User: What is the target?

Expert: It is a PIN domain nuclease from Paenibacillus agaridevorans, possibly just one domain of the protein. Its site spans helices and loops, mixing hydrophobic patches with acidic residues.

User: The binder is an antibody Fv, numbered sequentially along each chain.

Target: MANRYYADTNVILRILTGDDEAQIQTLVTLFEREAIRLVVTSTVVTELCWILTKYYKFKQEDAGNALLALMEYSDVEFEEEGIIQKSLQEFKRSSLDFVDCYLSAKAIYSRLPVLTWDNDFRKLEAEFYKPEELL

Starting binder: VH: DVKLQESGGGSVKLGGSLKLSCVVSGFDIYAYYMSWVRQTPEKRLELVAVIFNLINFTYYPDNVKGRFTISRDNAENTLYLQMSSLKSEDTALYYCARTESIGSGLEYWGQGTSVTVSS VL: DIQLTQSPASLAVSLGQRATISCRASQSLRGFDNYLLHWYQHKPGQPPKLLIKYESYLESGVPARFSGSGSGTDFTLNIHPVEEEDTATYYCQHTLDLPPTFGGGTKLEIK

Predicted complex (target, then binder):
Amino acid sequence: MANRYYADTNVILRILTGDDEAQIQTLVTLFEREAIRLVVTSTVVTELCWILTKYYKFKQEDAGNALLALMEYSDVEFEEEGIIQKSLQEFKRSSLDFVDCYLSAKAIYSRLPVLTWDNDFRKLEAEFYKPEELL
Amino acid sequence: DVKLQESGGGSVKLGGSLKLSCVVSGFDIYAYYMSWVRQTPEKRLELVAVIFNLINFTYYPDNVKGRFTISRDNAENTLYLQMSSLKSEDTALYYCARTESIGSGLEYWGQGTSVTVSS
Amino acid sequence: DIQLTQSPASLAVSLGQRATISCRASQSLRGFDNYLLHWYQHKPGQPPKLLIKYESYLESGVPARFSGSGSGTDFTLNIHPVEEEDTATYYCQHTLDLPPTFGGGTKLEIK
């Protein structure tokens, strides 16, 4: 039975980018032994999207696809799995910030509209209003 | 003893298909990242596919995306490259290679299998 | 895509002297902790051989006469002293993002 740990952003980055061979080999060994199960929070996903696209220069499509593939791995689980999956699907297909994709997905899941002045929400699925429209 | 052995190369007409195999020994392909890299007649090296076996993620550069498919058979310890809609620029020596992750160097290579695409 | 430009395209070096091969990237190759640039030696009839990983770390079994240096966008492979068996084409490769790409290669000949 694997012990569960929250994954620090750097742990996930080693899996995805591999810029420390000894560290990735350690993680692979632990997964093979069924010693660990990783839990990834929504804030870590947000940070990963930024690091992969702005620091490492991955295209949004590639960053999104890598994180979606990680979600399918049985020894890694995500908080808000359905919301994160929908958010990453929108993120990879667009030039929109992950935070906006996440907010739209969360609004859909929760059946709440988004209140925003950001015109980018015209490109997203959630119902939204500008505050002036509610007067 | 890590060994990689490619096979399945040959001559094929434009627009044709070919499936390459890479049988490995000395390690379990499930536990490693695997790649196909080709050397063109101009001596350029180009990655054409990578699979992140642990998470089963695949990647293809734009010039082969939609035409090439990397896959594996863990029971046979074999990596595959299915090539379709072949073009003259796909003529090359095809290597399979192993690395720890996409960010690492390619530590082990096979001997290569030759693909010639002719009109 | 990140482009890697190697120079020179070819060079001839006397036995025992120094060979210097340059690789320039279109953007910084700084990863999280390391520069994600690697060097390969490719002799005809053999697969490429990884020499140096992460800019300066020698792969196991590689002679100490090979060394790597550089930072940011500018990287160098040095071979000193050059020996007969060093006749090969040398490639740099980055792995910072997808796709990982190779330089065009530098052919080294012993004169």

Expert: All structures and binding outcomes here are computed, not measured.

User: In the first trial, how does heavy-chain Tyr30Arg alter the predicted interaction?

Expert: It leaves it essentially unaltered, so the starting design remains the current lead. Tyr30, in CDR-H1, has no consistent contact, whereas arginine forms a salt bridge with target Glu32. But the pose shifts, bringing heavy-chain Asp28 near that same negative charge and breaking a backbone hydrogen bond to target Thr17. Gains and losses may cancel.

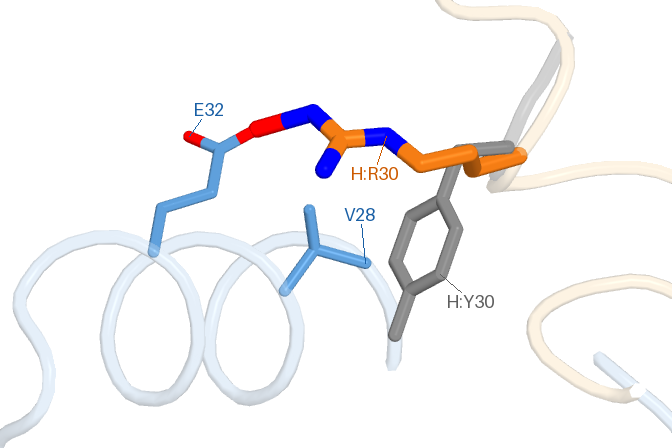
Heavy-chain Tyr30Arg near target Val28 and Glu32, with the old binder overlaid on the new pose (old side chain gray, new orange, target blue). Each close-up shows one of several predicted models, with close polar atoms joined by dashes; the text counts only contacts that most of the models share.

User: How would you characterise the impact of light-chain Leu36Trp on the bound state?

Expert: It is predicted to be destabilised, so the mutation is dropped. Leu36, in CDR-L1, rests against target Asp19. Tryptophan may be too bulky there, but the variant cannot be placed reliably, leaving the cause uncertain.

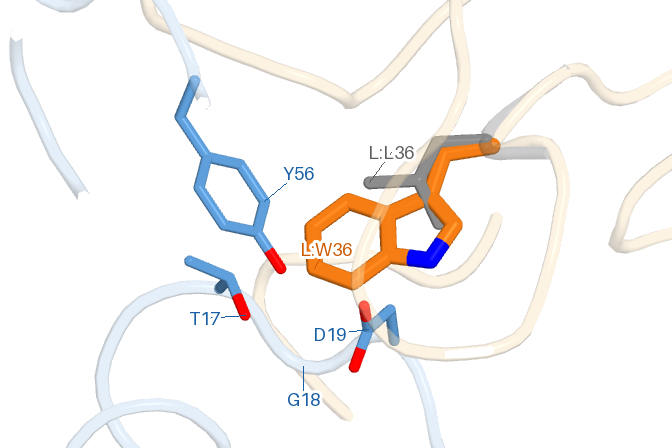
Light-chain Leu36Trp overlaid on the earlier pose, near target Thr17, Gly18, Asp19 and Tyr56.

User: True or false: heavy-chain Asn53Arg weakens predicted binding.

Expert: False; predicted binding is far stronger, and this becomes the current lead. Asn53, in CDR-H2, makes no lasting contact. Arginine forms a salt bridge with target Glu21 and lies against Ile24. Its long, positively tipped side chain seems to suit an acid beside a hydrophobic patch. The pose also shifts, exchanging hydrogen bonds along the target backbone.

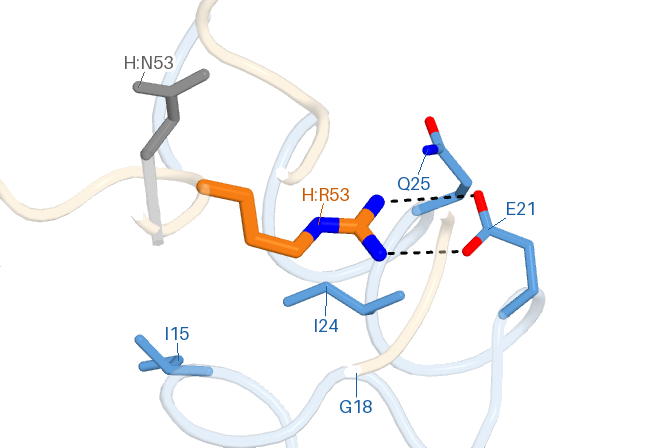
Heavy-chain Asn53Arg near target Glu21, Ile24 and Gln25, with the old binder overlaid on the new pose.

User: What does heavy-chain Ala31Asn do to the interaction?

Expert: The modelled interaction is about the same, and the current lead stays. This CDR-H1 alanine grazes target Gln25 and Val28; asparagine merely grazes Val28 and Glu32. Heavy-chain Ser101 gains hydrogen bonds to target Thr17 and Asp19, without evident benefit.

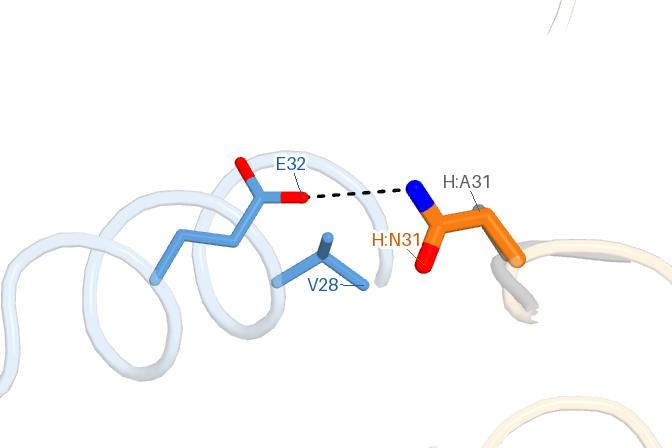
Heavy-chain Ala31Asn near target Val28 and Glu32.

User: How does the bound state respond to heavy-chain Ser101Thr?

Expert: It is destabilised in the prediction, so serine stays. This CDR-H3 serine sits against target Gly18, and threonine also touches Asp19. The extra methyl might crowd that loop, though the contacts show no clear cause.

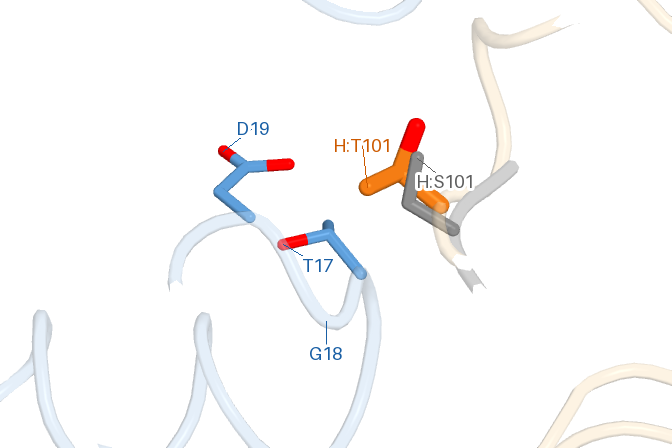
Heavy-chain Ser101Thr beside target Thr17, Gly18 and Asp19.

User: True or false: with heavy-chain Glu100His, the binder holds the target less well than the current lead.

Expert: False; it is predicted to bind about as well, and is not adopted. Glu100, in CDR-H3, touches the like-charged target Glu21. Histidine keeps the contact without the repulsion, and the same two heavy-chain Ser101 hydrogen bonds appear. That repulsion apparently costs little.

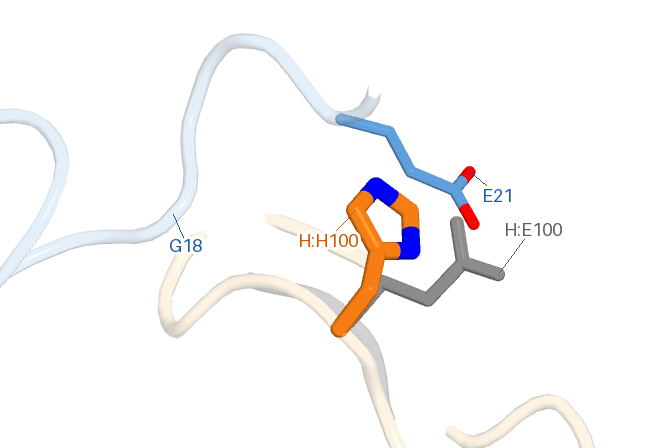
Heavy-chain Glu100His near target Gly18 and Glu21.

User: State how heavy-chain Gly103Gln alters the interaction.

Expert: The predicted interaction is enhanced, making this the current lead. The CDR-H3 glycine has no persistent contact by now, while glutamine reaches target Tyr56. The heavy-chain Ser101 hydrogen bonds appear again, but since they brought no gain before, the new packing is the likelier explanation.

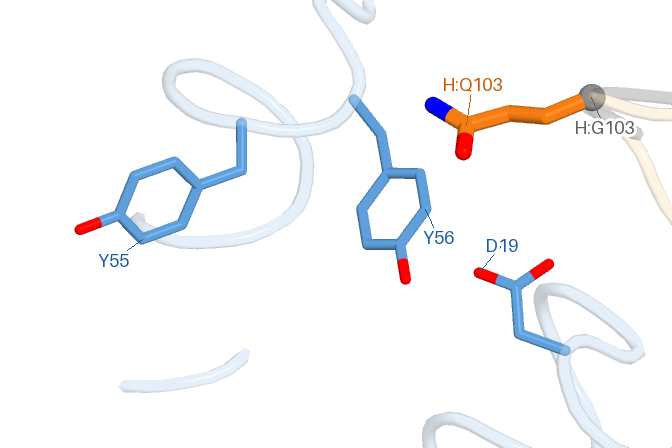
Heavy-chain Gly103Gln near target Asp19, Tyr55 and Tyr56.

User: What is the impact of heavy-chain Tyr33Phe on the bound state?

Expert: The modelled bound state is stabilised, and the mutation carries forward. Tyr33, in CDR-H1, hydrogen-bonds to the backbone of target Leu16, Thr17 and Gly18, and its ring meets Thr17. Phenylalanine keeps only the ring contact, so the contacts alone do not explain the gain. Perhaps those bonds fail to repay the cost of stripping water from the hydroxyl.

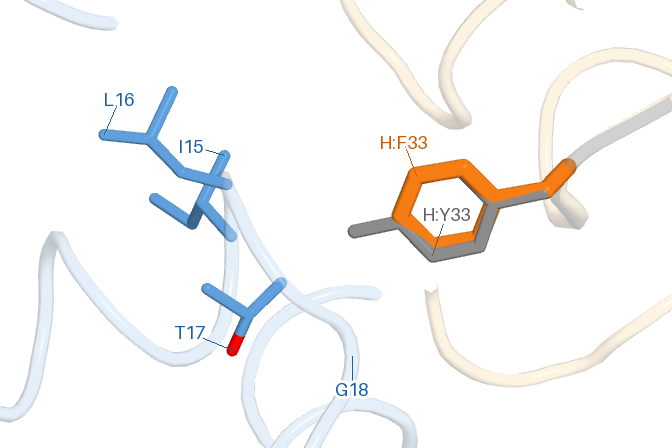
Heavy-chain Tyr33Phe beside target Ile15, Leu16, Thr17 and Gly18.

User: True or false: heavy-chain Arg53Phe lowers predicted affinity.

Expert: True, it is expected to bind far less well, so arginine stays. Phenylalanine keeps the contact with target Ile24 and adds Arg14 and Ile15, but cannot form the Glu21 salt bridge. With both asparagine and phenylalanine trailing arginine so badly, charge probably matters more here than bulk.

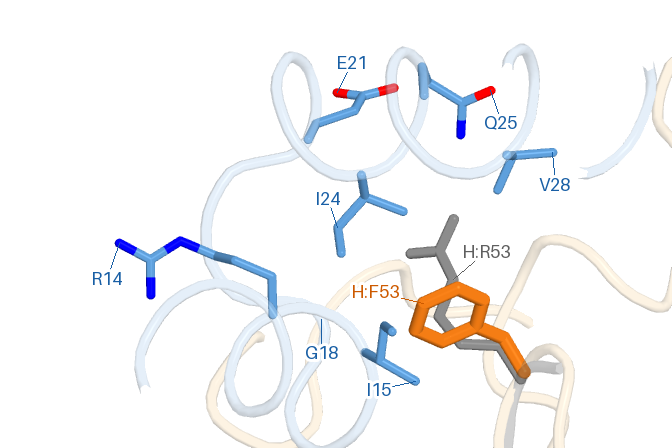
Heavy-chain Arg53Phe among target Arg14, Ile15, Glu21 and Ile24.

User: How does heavy-chain Leu54Tyr change the interaction?

Expert: The computed interaction is diminished, and leucine is kept. This CDR-H2 leucine contacts target Val28 and Tyr73; tyrosine adds Phe31. However, the salt bridges from heavy-chain Arg53 to target Glu21 and heavy-chain Lys65 to target Glu61 disappear, as does heavy-chain Tyr30's hydrogen bond to target Glu32. The larger ring may displace its neighbours.

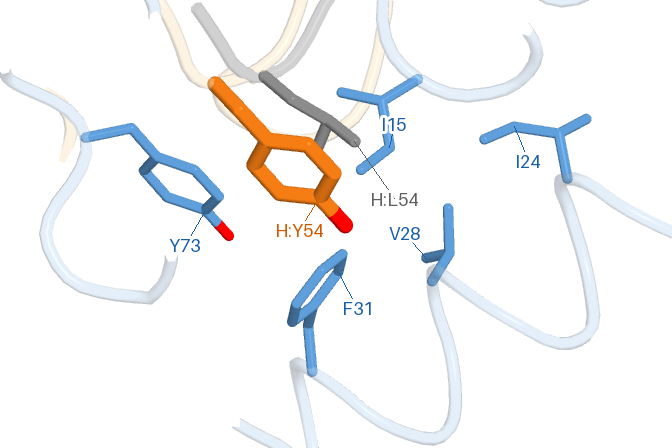
Heavy-chain Leu54Tyr near target Val28, Phe31 and Tyr73.

User: How would you characterise the bound state with heavy-chain Ile102Gln?

Expert: It is predicted to be less stable, so the current lead stands. Ile102, in CDR-H3, nestles against target Thr17 and Phe58. Glutamine retains the Phe58 contact and a backbone hydrogen bond to Thr17, but loses the packing on Thr17. The heavy-chain Arg53 salt bridge and Ser101's bond to target Asp19 also go. A branched hydrophobic side chain seems the better fit.

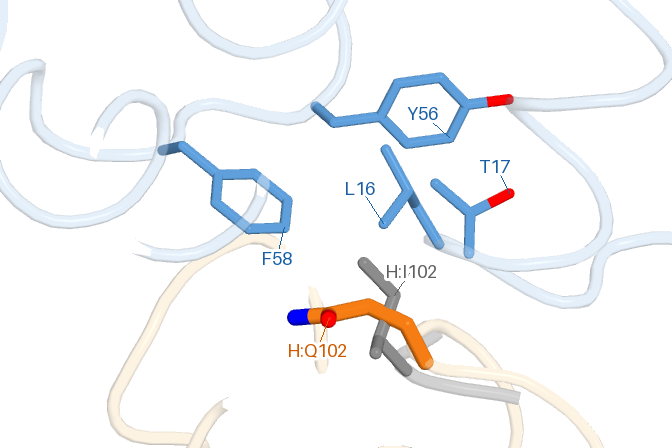
Heavy-chain Ile102Gln near target Leu16, Thr17, Tyr56 and Phe58.

User: True or false: heavy-chain Tyr32His reduces binding relative to the current lead.

Expert: True, it binds less well in the prediction, and is set aside. Tyr32, in CDR-H1, hydrogen-bonds to target Gln25, whereas the shorter histidine only brushes Glu21. Heavy-chain Arg53 trades its salt bridge for hydrogen bonds to the target backbone, and the Lys65 salt bridge is lost too. Tyrosine's reach may help hold this arrangement together.

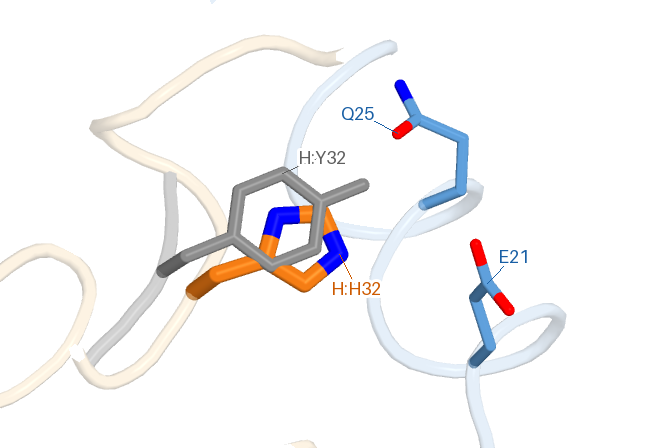
Heavy-chain Tyr32His near target Glu21 and Gln25.

User: State the effect of heavy-chain Leu106Phe on the interaction.

Expert: The predicted interaction is practically unaltered, so leucine remains. Neither side chain at this CDR-H3 position engages the target consistently. Heavy-chain Ile102 picks up a contact with target Tyr56, to little apparent effect.

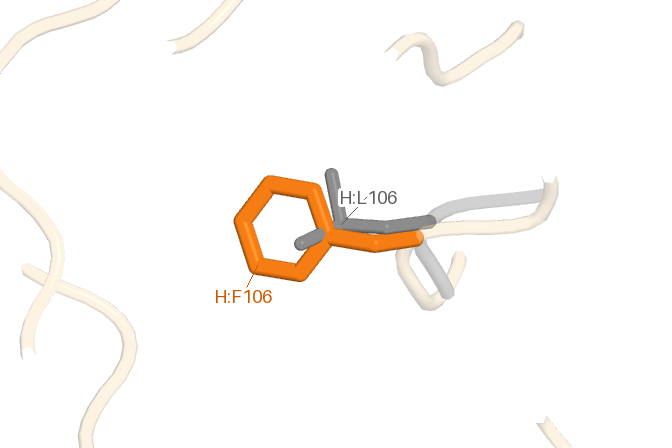
Heavy-chain Leu106Phe, with no target residue close enough to draw.

User: What happens to the bound state with heavy-chain Gln103Tyr?

Expert: It is predicted to be destabilised, so glutamine stays. Tyrosine touches target Tyr56 as glutamine does, and adds a hydrogen bond to its backbone and a contact with Thr17. Yet heavy-chain Arg53 loses its salt bridge, heavy-chain Ser101 its bond to target Asp19, and light-chain Asp97 its contact with target Lys57. Glycine may offer too little here, and a rigid ring too much.

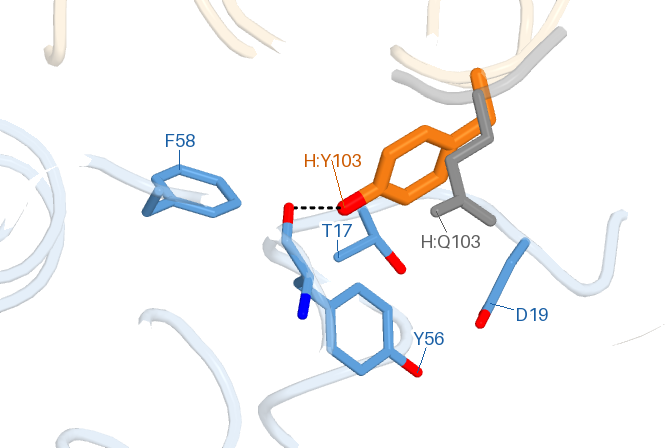
Heavy-chain Gln103Tyr near target Thr17, Asp19, Tyr56 and Phe58.

User: Which design is best overall?

Expert: The one combining heavy-chain Asn53Arg, Gly103Gln and Tyr33Phe. It has a confidently modelled interface and is predicted to bind far better than the starting design.

Final binder: VH: DVKLQESGGGSVKLGGSLKLSCVVSGFDIYAYFMSWVRQTPEKRLELVAVIFRLINFTYYPDNVKGRFTISRDNAENTLYLQMSSLKSEDTALYYCARTESIQSGLEYWGQGTSVTVSS VL: DIQLTQSPASLAVSLGQRATISCRASQSLRGFDNYLLHWYQHKPGQPPKLLIKYESYLESGVPARFSGSGSGTDFTLNIHPVEEEDTATYYCQHTLDLPPTFGGGTKLEIK

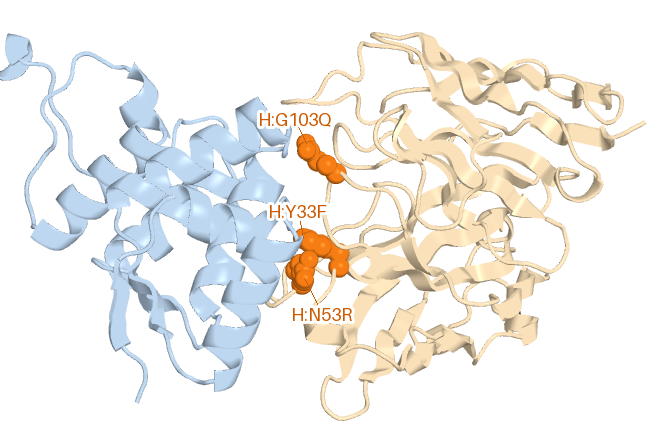
The final complex, target pale blue and binder pale orange, with side chains that differ from the start as orange spheres.

User: What does this target want from a binder?

Expert: The predictions favour an interface carried mainly by the heavy chain, above all an arginine at position 53 pairing with target Glu21. Every variant that loses this salt bridge fares worse, though other contacts change too.

Elsewhere on the heavy chain, they favour a ring without a hydroxyl at 33 against target Thr17, tyrosine at 32 reaching target Gln25, and leucine at 54 against target Val28 and Tyr73. In CDR-H3, they prefer a small serine at 101, hydrophobic isoleucine at 102 and flexible glutamine at 103. Heavy-chain Phe52, Ile55 and Phe57 supply further packing, but are untested.

The predictions argue against large rings at heavy-chain 54 and 103 or light-chain 36, and against adding local contacts at the expense of the Glu21 salt bridge.